Nanobody mutants against an archaeal NERD domain-containing protein

Target, a NERD domain-containing protein from Archaea: MITTLKHDKYLEDLCESIKDDYDGLWKNVTLFSPKTKRKVAEIDVLAVRDNKYYVYEVKCSYRISKARRQLKKIKRLLPNVSELFFFCGEGNLIEKVV

Starting nanobody (VHH), numbered sequentially along the chain: QLQLVESGGGLVQAGGSMRLSCAASGSIDLKDAGWHRQAPGKQRELVAAILFGILIIDDSVKGRFTISRDNTKNTVYLQMNSLKVEDTAVYYCARGLNPRPSSGGYWGQGTQVTVSS

Structure prediction before any mutation:
Amino acid sequence: MITTLKHDKYLEDLCESIKDDYDGLWKNVTLFSPKTKRKVAEIDVLAVRDNKYYVYEVKCSYRISKARRQLKKIKRLLPNVSELFFFCGEGNLIEKVV
Amino acid sequence: QLQLVESGGGLVQAGGSMRLSCAASGSIDLKDAGWHRQAPGKQRELVAAILFGILIIDDSVKGRFTISRDNTKNTVYLQMNSLKVEDTAVYYCARGLNPRPSSGGYWGQGTQVTVSS
């Protein structure tokens, strides 16, 4: 099965398509608790523009409900994130998540 | 004058340890701060950051590097253990995650870390 390769391809496709909109992009960002030092979440793409932060969750298919739950967790951990986005690779679409 | 000053870099043998410090002058606080590095011919990449109290650590250094902050000294540290030749780079401290020069972001001048085999 090559699902991981597809996810990585879609992640690269997303980054290439949005890179000029941002001052910086980081892929596969792992968040750690300062207290326990344990991993608490992963971010597919973290972007920054004008000291504001933007998070993208990448899925191969249109699994927006799952993406929303993951993005909401990120927002709770990083309340200063300005916008949350879902990218569906197969649909080649970016959708803002509220 | 507002500035960030990195210190602690130098030459170290592979497998060794090194601690980098970043101090802010003036009224700058470093509650959101991070370390980036740039090897020759490569893009500057995030190494580790503290953002809204949460630690961000790049996978390539996870388990080897630790970022911490001393609020009483307005100083951020990067503890680097089990250093590899691939860690050789100029290390930069930044206020925030990746501040723009035009938006008043603050980068330090960088400190060279060289890891010899």

All structures and binding outcomes here were predicted by computation, and none was measured.

1. Predicted affinity following F52R turned out lower than that of the starting design, which remained the baseline. Binder Phe52, in CDR2, had rested against target loop residues Pro79 and Asn80. The mutant could not be placed reliably on the target, so a poor fit for a long cationic side chain there was only an inference.

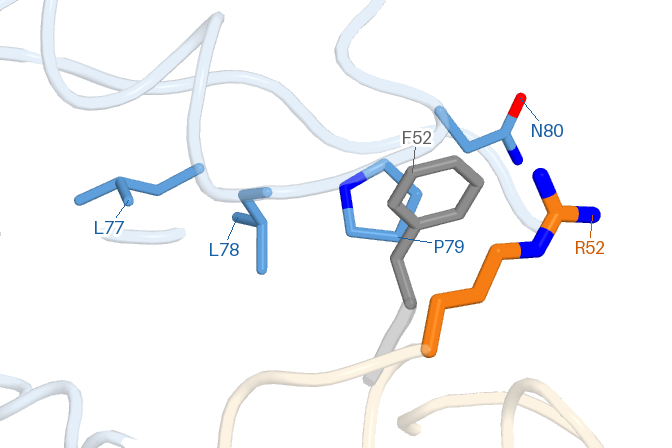
F52R beside target Leu77, Leu78, Pro79 and Asn80, with the old side chain gray, the new one orange and target residues blue. These views use one predicted model apiece and draw its polar contacts as dashes; some don't hold up in repeat predictions, and the text doesn't count them.

2. F52T/R100G, when placed in the baseline, shifted predicted binding favorably, and both mutations were carried forward. Thr52 only grazed target Leu77 and Pro79. In CDR3, Gly100 gave up the arginine's salt bridges to target Asp23 and Asp50. Binder Ile54 traded target Leu77 and Leu78 for Phe32, and binder Leu97 reached target Val48. Smaller side chains may have let the interface resettle, but neither mutation could be credited alone.

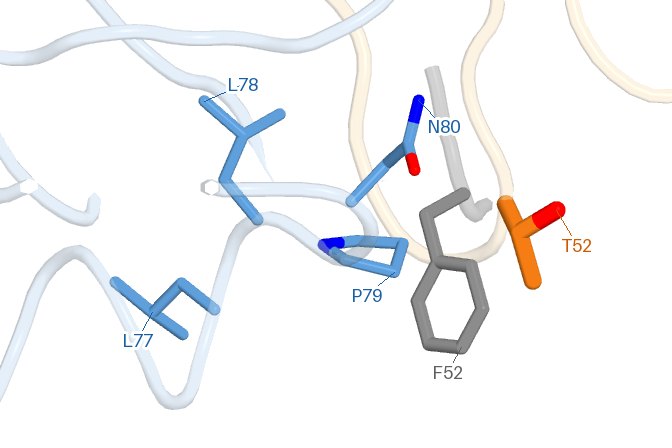
F52T beside target Leu77, Leu78, Pro79 and Asn80.

3. The binder with L51V was a weaker predicted hit than the baseline. Leu51 of CDR2 had lain against target strand residue Tyr53. Valine is also hydrophobic but shorter and branched closer to the backbone; with no dependable model of the complex, its effect on that contact was unknown.

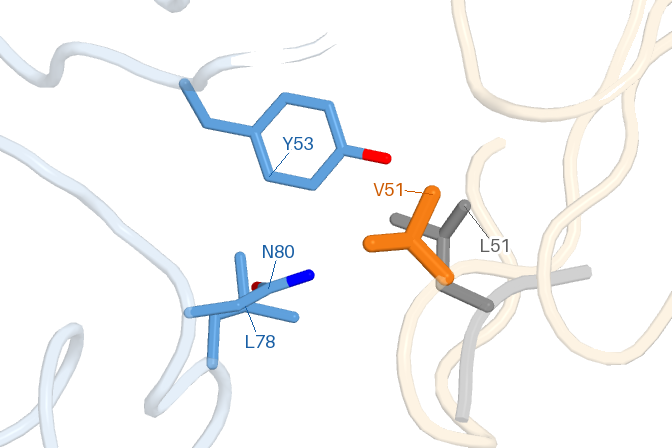
L51V with target Tyr53, Leu78 and Asn80.

4. Note re L51I/N98P: the pair greatly weakened predicted affinity and left the binding mode uncertain. Leu51 had contacted target Tyr53, while Asn98 of CDR3 had touched target Trp26 and hydrogen-bonded to the backbone of target Asp23. Proline cannot donate that bond and restricts loop shape, which may have contributed, though its effect was not isolated.

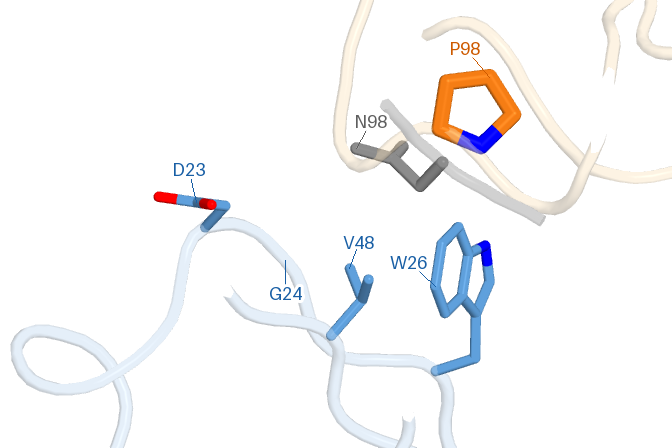
N98P with target Asp23, Gly24, Trp26 and Val48.

5. Carrying L51I alone, the binder was expected to attach less firmly. Ile51 kept target Tyr53 and added Leu78, while binder Ile54 moved from target Phe32 to Leu78. The added contacts brought no net benefit. Together with the valine mutant, this suggested that position 51 disfavored β-branched side chains.

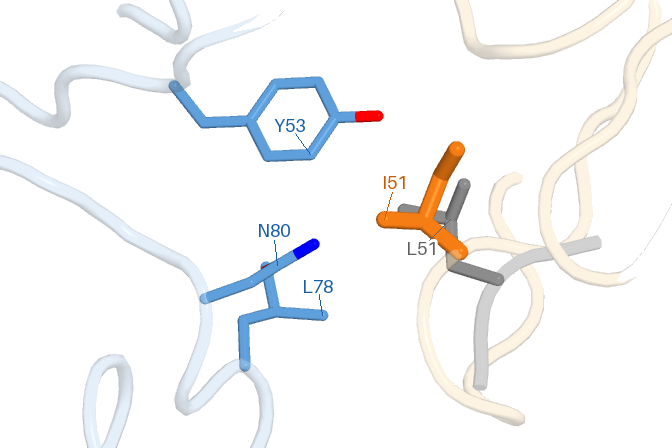
L51I with target Tyr53, Leu78 and Asn80.

6. Computed affinity following L97I came out lower. Leu97 of CDR3 had sat on a hydrophobic strand surface formed by target Trp26, Leu46, Val48 and Tyr53. Isoleucine lost target Leu46, and binder Ile54 again left target Phe32. Leucine, branching farther from the backbone, probably reached into this patch better.

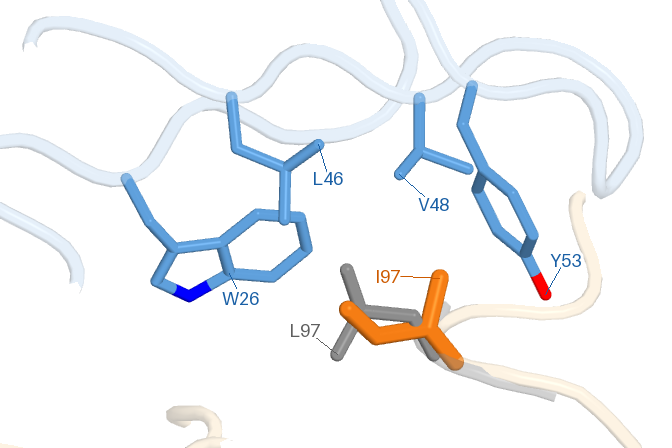
L97I against target Trp26, Leu46, Val48 and Tyr53.

7. G100N, introduced into the baseline, shifted modelled binding favorably and was kept. Where glycine had scarcely met target Asp23, Asn100 lay against it and formed a hydrogen bond, as suits an amide next to an acidic residue. Binder His36 and Pro99 gained contact with target Trp26, and binder Asn98 switched its hydrogen bond from target Asp23 to Asn51. These gains apparently outweighed the loss of contact between binder Leu51 and target Tyr53, and between binder Leu97 and target Val48.

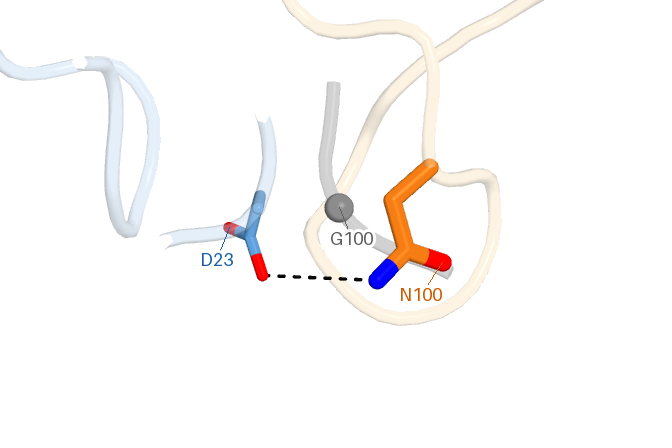
G100N next to target Asp23.

8. The I57S mutant was a much weaker predicted hit than the baseline. Ile57 of CDR2 had leaned on the ring of target Phe32. Small, polar serine would offer that ring little hydrophobic surface, a plausible cause, although the mutant gave no trustworthy complex to inspect.

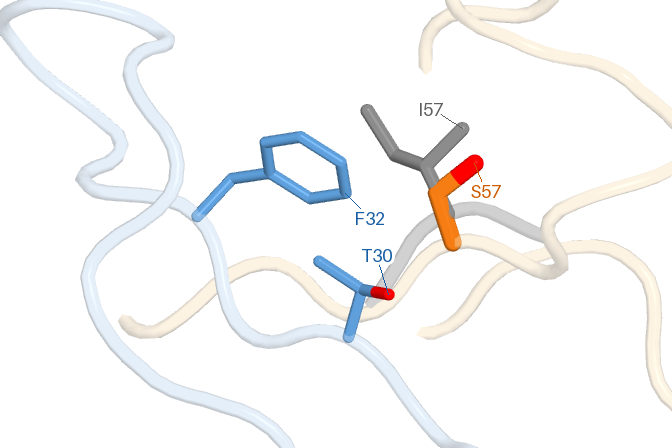
I57S near target Thr30 and Phe32.

9. Note re L55I: the mutation weakened predicted affinity. Like leucine, Ile55 in CDR2 made a backbone-to-backbone hydrogen bond with target Phe32 and contacted both Phe32 and Pro34. Binder Leu51 even regained target Tyr53. The contacts did not explain the decline.

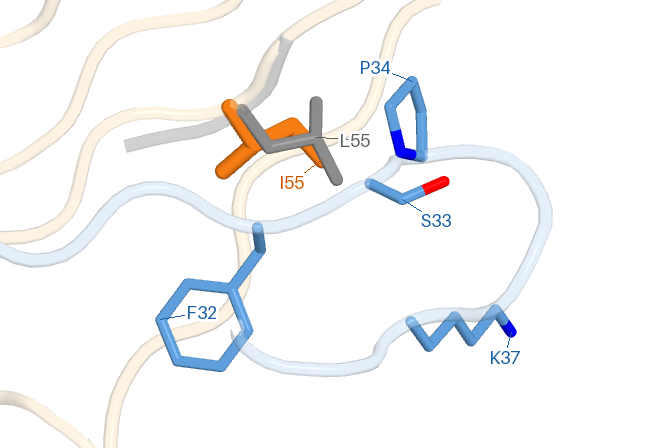
L55I along target Phe32, Ser33, Pro34 and Lys37.

10. Carrying N100S, the binder was predicted to attach far less firmly. Ser100 only brushed target Asp23 and Asp50, without the asparagine's hydrogen bond. The surrounding contacts reverted to those seen with Gly100: binder His36 and Pro99 left target Trp26, and binder Asn98 returned from target Asn51 to the Asp23 backbone. Serine seemed too short to support the arrangement seen with asparagine.

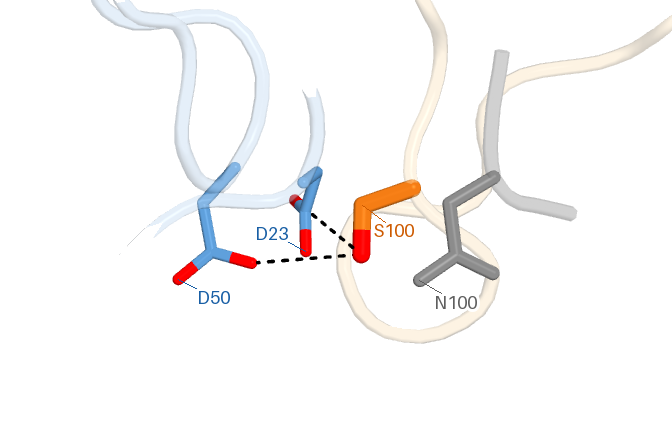
N100S near target Asp23 and Asp50.

11. Modelled affinity following I57L turned out lower. Leu57 still met target Phe32, and the only contact lost was between binder Pro99 and target Trp26. The penalty was milder than with serine, suggesting that hydrophobic bulk mattered here, but the preference for isoleucine had no clear local explanation.

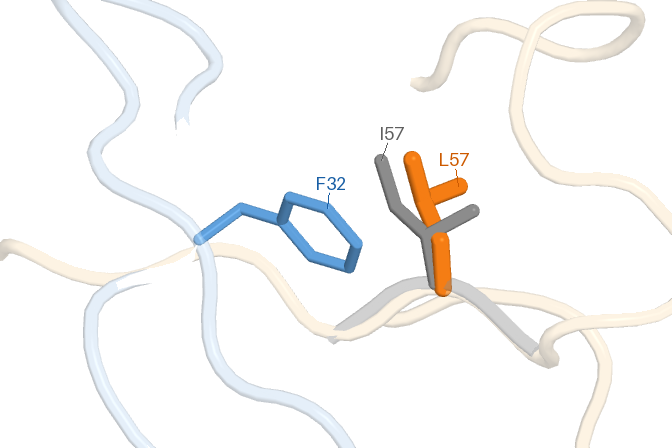
I57L against target Phe32.

12. N100K, when placed in the baseline, shifted predicted binding unfavorably. Lys100 touched target Asp23 but made neither a hydrogen bond nor a salt bridge, and binder Asn98 lost its bond to target Asn51. A positive charge near the aspartate appeared to be no substitute for the shorter amide.

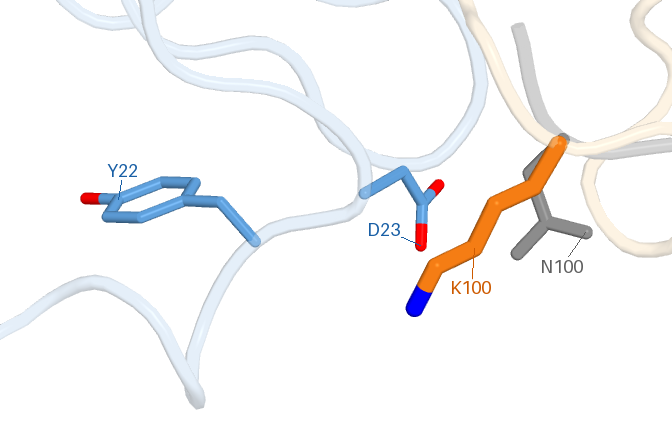
N100K beside target Tyr22 and Asp23.

13. The binder with I57R/L97R was a far weaker computed hit, with no reliable placement on the target. Ile57 had covered target Phe32, and Leu97 had contacted target Trp26 and Tyr53. Burying charge against these aromatic surfaces was probably costly, but the mutations' separate shares could not be determined.

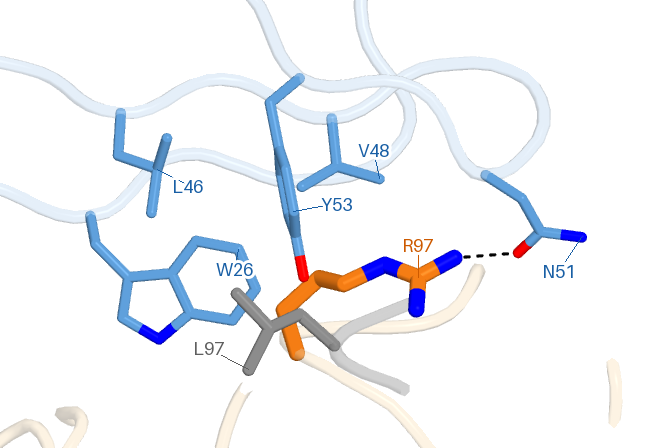
L97R with target Trp26, Leu46, Val48, Asn51 and Tyr53.

14. Note re T52D: it improved predicted affinity, and the mutant became the baseline. Thr52 had only skimmed target Leu77 and Pro79. Asp52 settled against target Leu78, Pro79 and Asn80, hydrogen-bonding to both the backbone and the side chain of Asn80. Binder Leu51 recovered target Tyr53, and binder Ile54 shifted from target Phe32 to Leu78. A short carboxylate seemed well matched to this loop's hydrogen-bond donors.

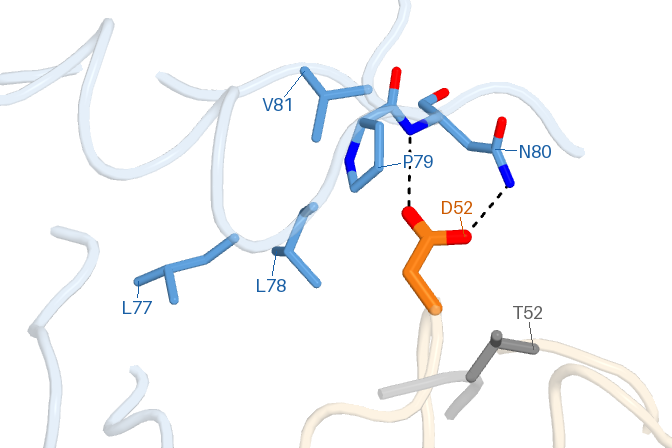
T52D beside target Leu77, Leu78, Pro79, Asn80 and Val81.

15. With P99W, the binder was expected to hold the target less firmly. In this baseline, Pro99 of CDR3 touched target Asp23 and Gly24. Tryptophan kept both and added Trp26, but binder Leu97 lost its backbone hydrogen bond to target Tyr53, and binder Asn98 left target Asp23. The added bulk, or the loss of proline's rigidity, may have disturbed the loop.

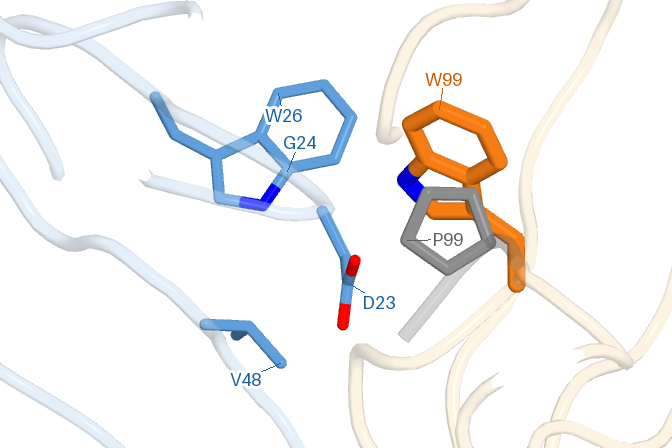
P99W with target Asp23, Gly24, Trp26 and Val48.

16. Predicted affinity following D52T/R95G turned out much lower. Thr52 lost the hydrogen bonds to target Asn80 and kept only a glancing contact with Pro79, consistent with the earlier preference for aspartate. Neither Arg95 nor Gly95, in CDR3, had a steady target contact, yet binder Leu97 lost its backbone bond to target Tyr53. Arg95 may have supported the loop's shape, but its mutation was never tested alone.

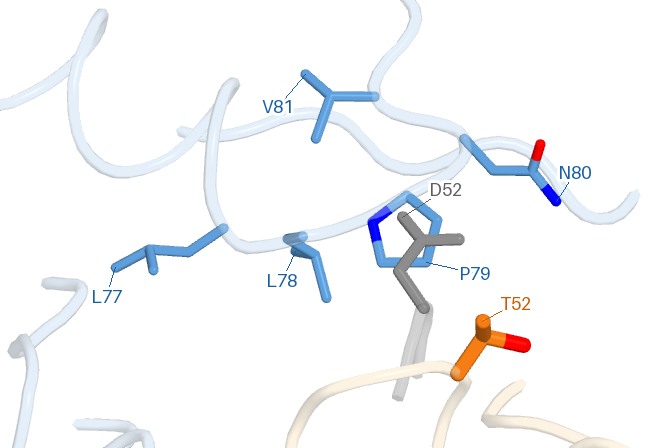
D52T beside target Leu77, Leu78, Pro79, Asn80 and Val81.

17. N98I, added to the baseline, shifted computed binding favorably and was carried forward. Ile98 gave up the hydrogen bond to target Asn51, kept Asp23 and Val48, and gained Trp26. Binder Pro99 lost target Asp23 and Gly24, and binder Asn100 lost its hydrogen bond to target Asp23. Hydrophobic coverage of target Trp26 and Val48 apparently more than repaid these losses.

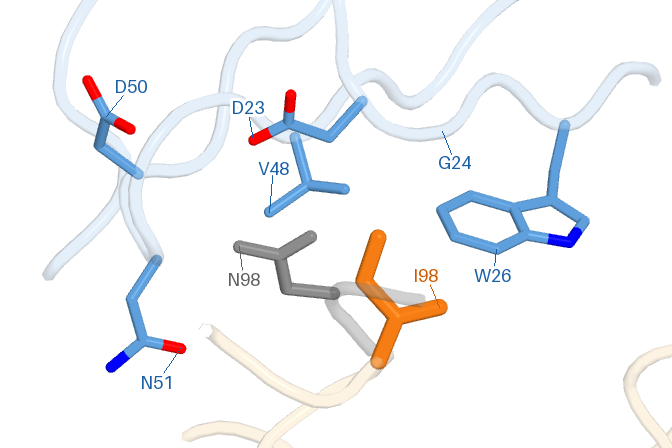
N98I with target Asp23, Gly24, Trp26, Val48, Asp50 and Asn51.

18. Carrying S102R, the binder was predicted to attach about as firmly as the baseline, and the mutation was not kept. Ser102 of CDR3 had hardly reached target Asp50, whereas Arg102 formed a salt bridge with it. The cost of desolvating and ordering the long side chain may have offset the attraction.

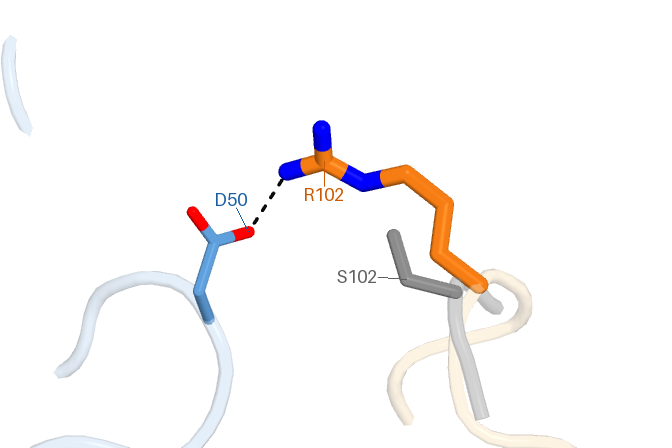
S102R next to target Asp50.

The best design overall was mutant 17, which carried F52D/N98I/R100N relative to the starting nanobody and was predicted to bind far better, with a confidently modelled interface.

Final sequence: QLQLVESGGGLVQAGGSMRLSCAASGSIDLKDAGWHRQAPGKQRELVAAILDGILIIDDSVKGRFTISRDNTKNTVYLQMNSLKVEDTAVYYCARGLIPNPSSGGYWGQGTQVTVSS

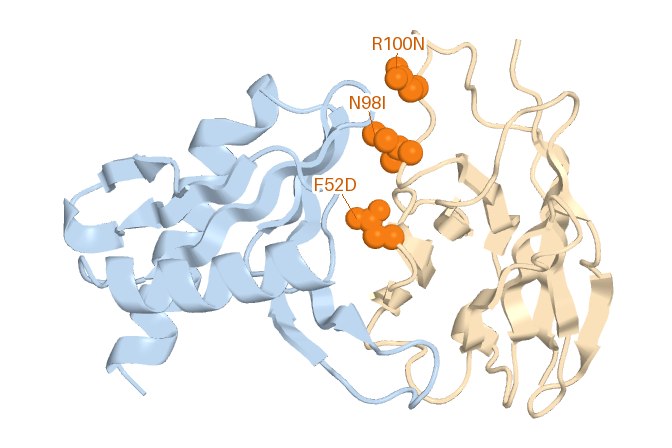
The whole final complex, with the target pale blue, the binder pale orange and the side chains that differ from the start as orange spheres.

In CDR3, the predictions favored aliphatic side chains over the target's Trp26, Leu46, Val48 and Tyr53: leucine at binder position 97 and isoleucine at 98, with the binder's framework Leu46 also meeting target Trp26. Proline was preferred to tryptophan at 99, and asparagine to glycine, serine or lysine at 100. Binder Asn100 ended against target Asn51, so its earlier bond to target Asp23 appeared dispensable once Ile98 was present.

In CDR2, the predictions favored a short hydrogen-bond acceptor, Asp52, facing target Asn80, and Leu51 against target Tyr53. A hydrophobic stretch completed the site. Binder Ile54 and Ile56, which were never varied, together covered target Val29, Leu31, Leu77 and Leu78. Binder Leu55 paired its backbone with that of target Phe32, which binder Ile57 and framework Lys62 also contacted.

The predictions disfavored β-branched replacements at binder positions 51, 55 and 97, serine or leucine at 57, and arginine at 52. Double mutants containing Pro98, Gly95, or arginines at 57 and 97 fared especially poorly. Side-chain shape appeared to matter as well as hydrophobicity, since every swap between leucine and isoleucine lowered predicted affinity, and an added contact or salt bridge did not by itself ensure a gain.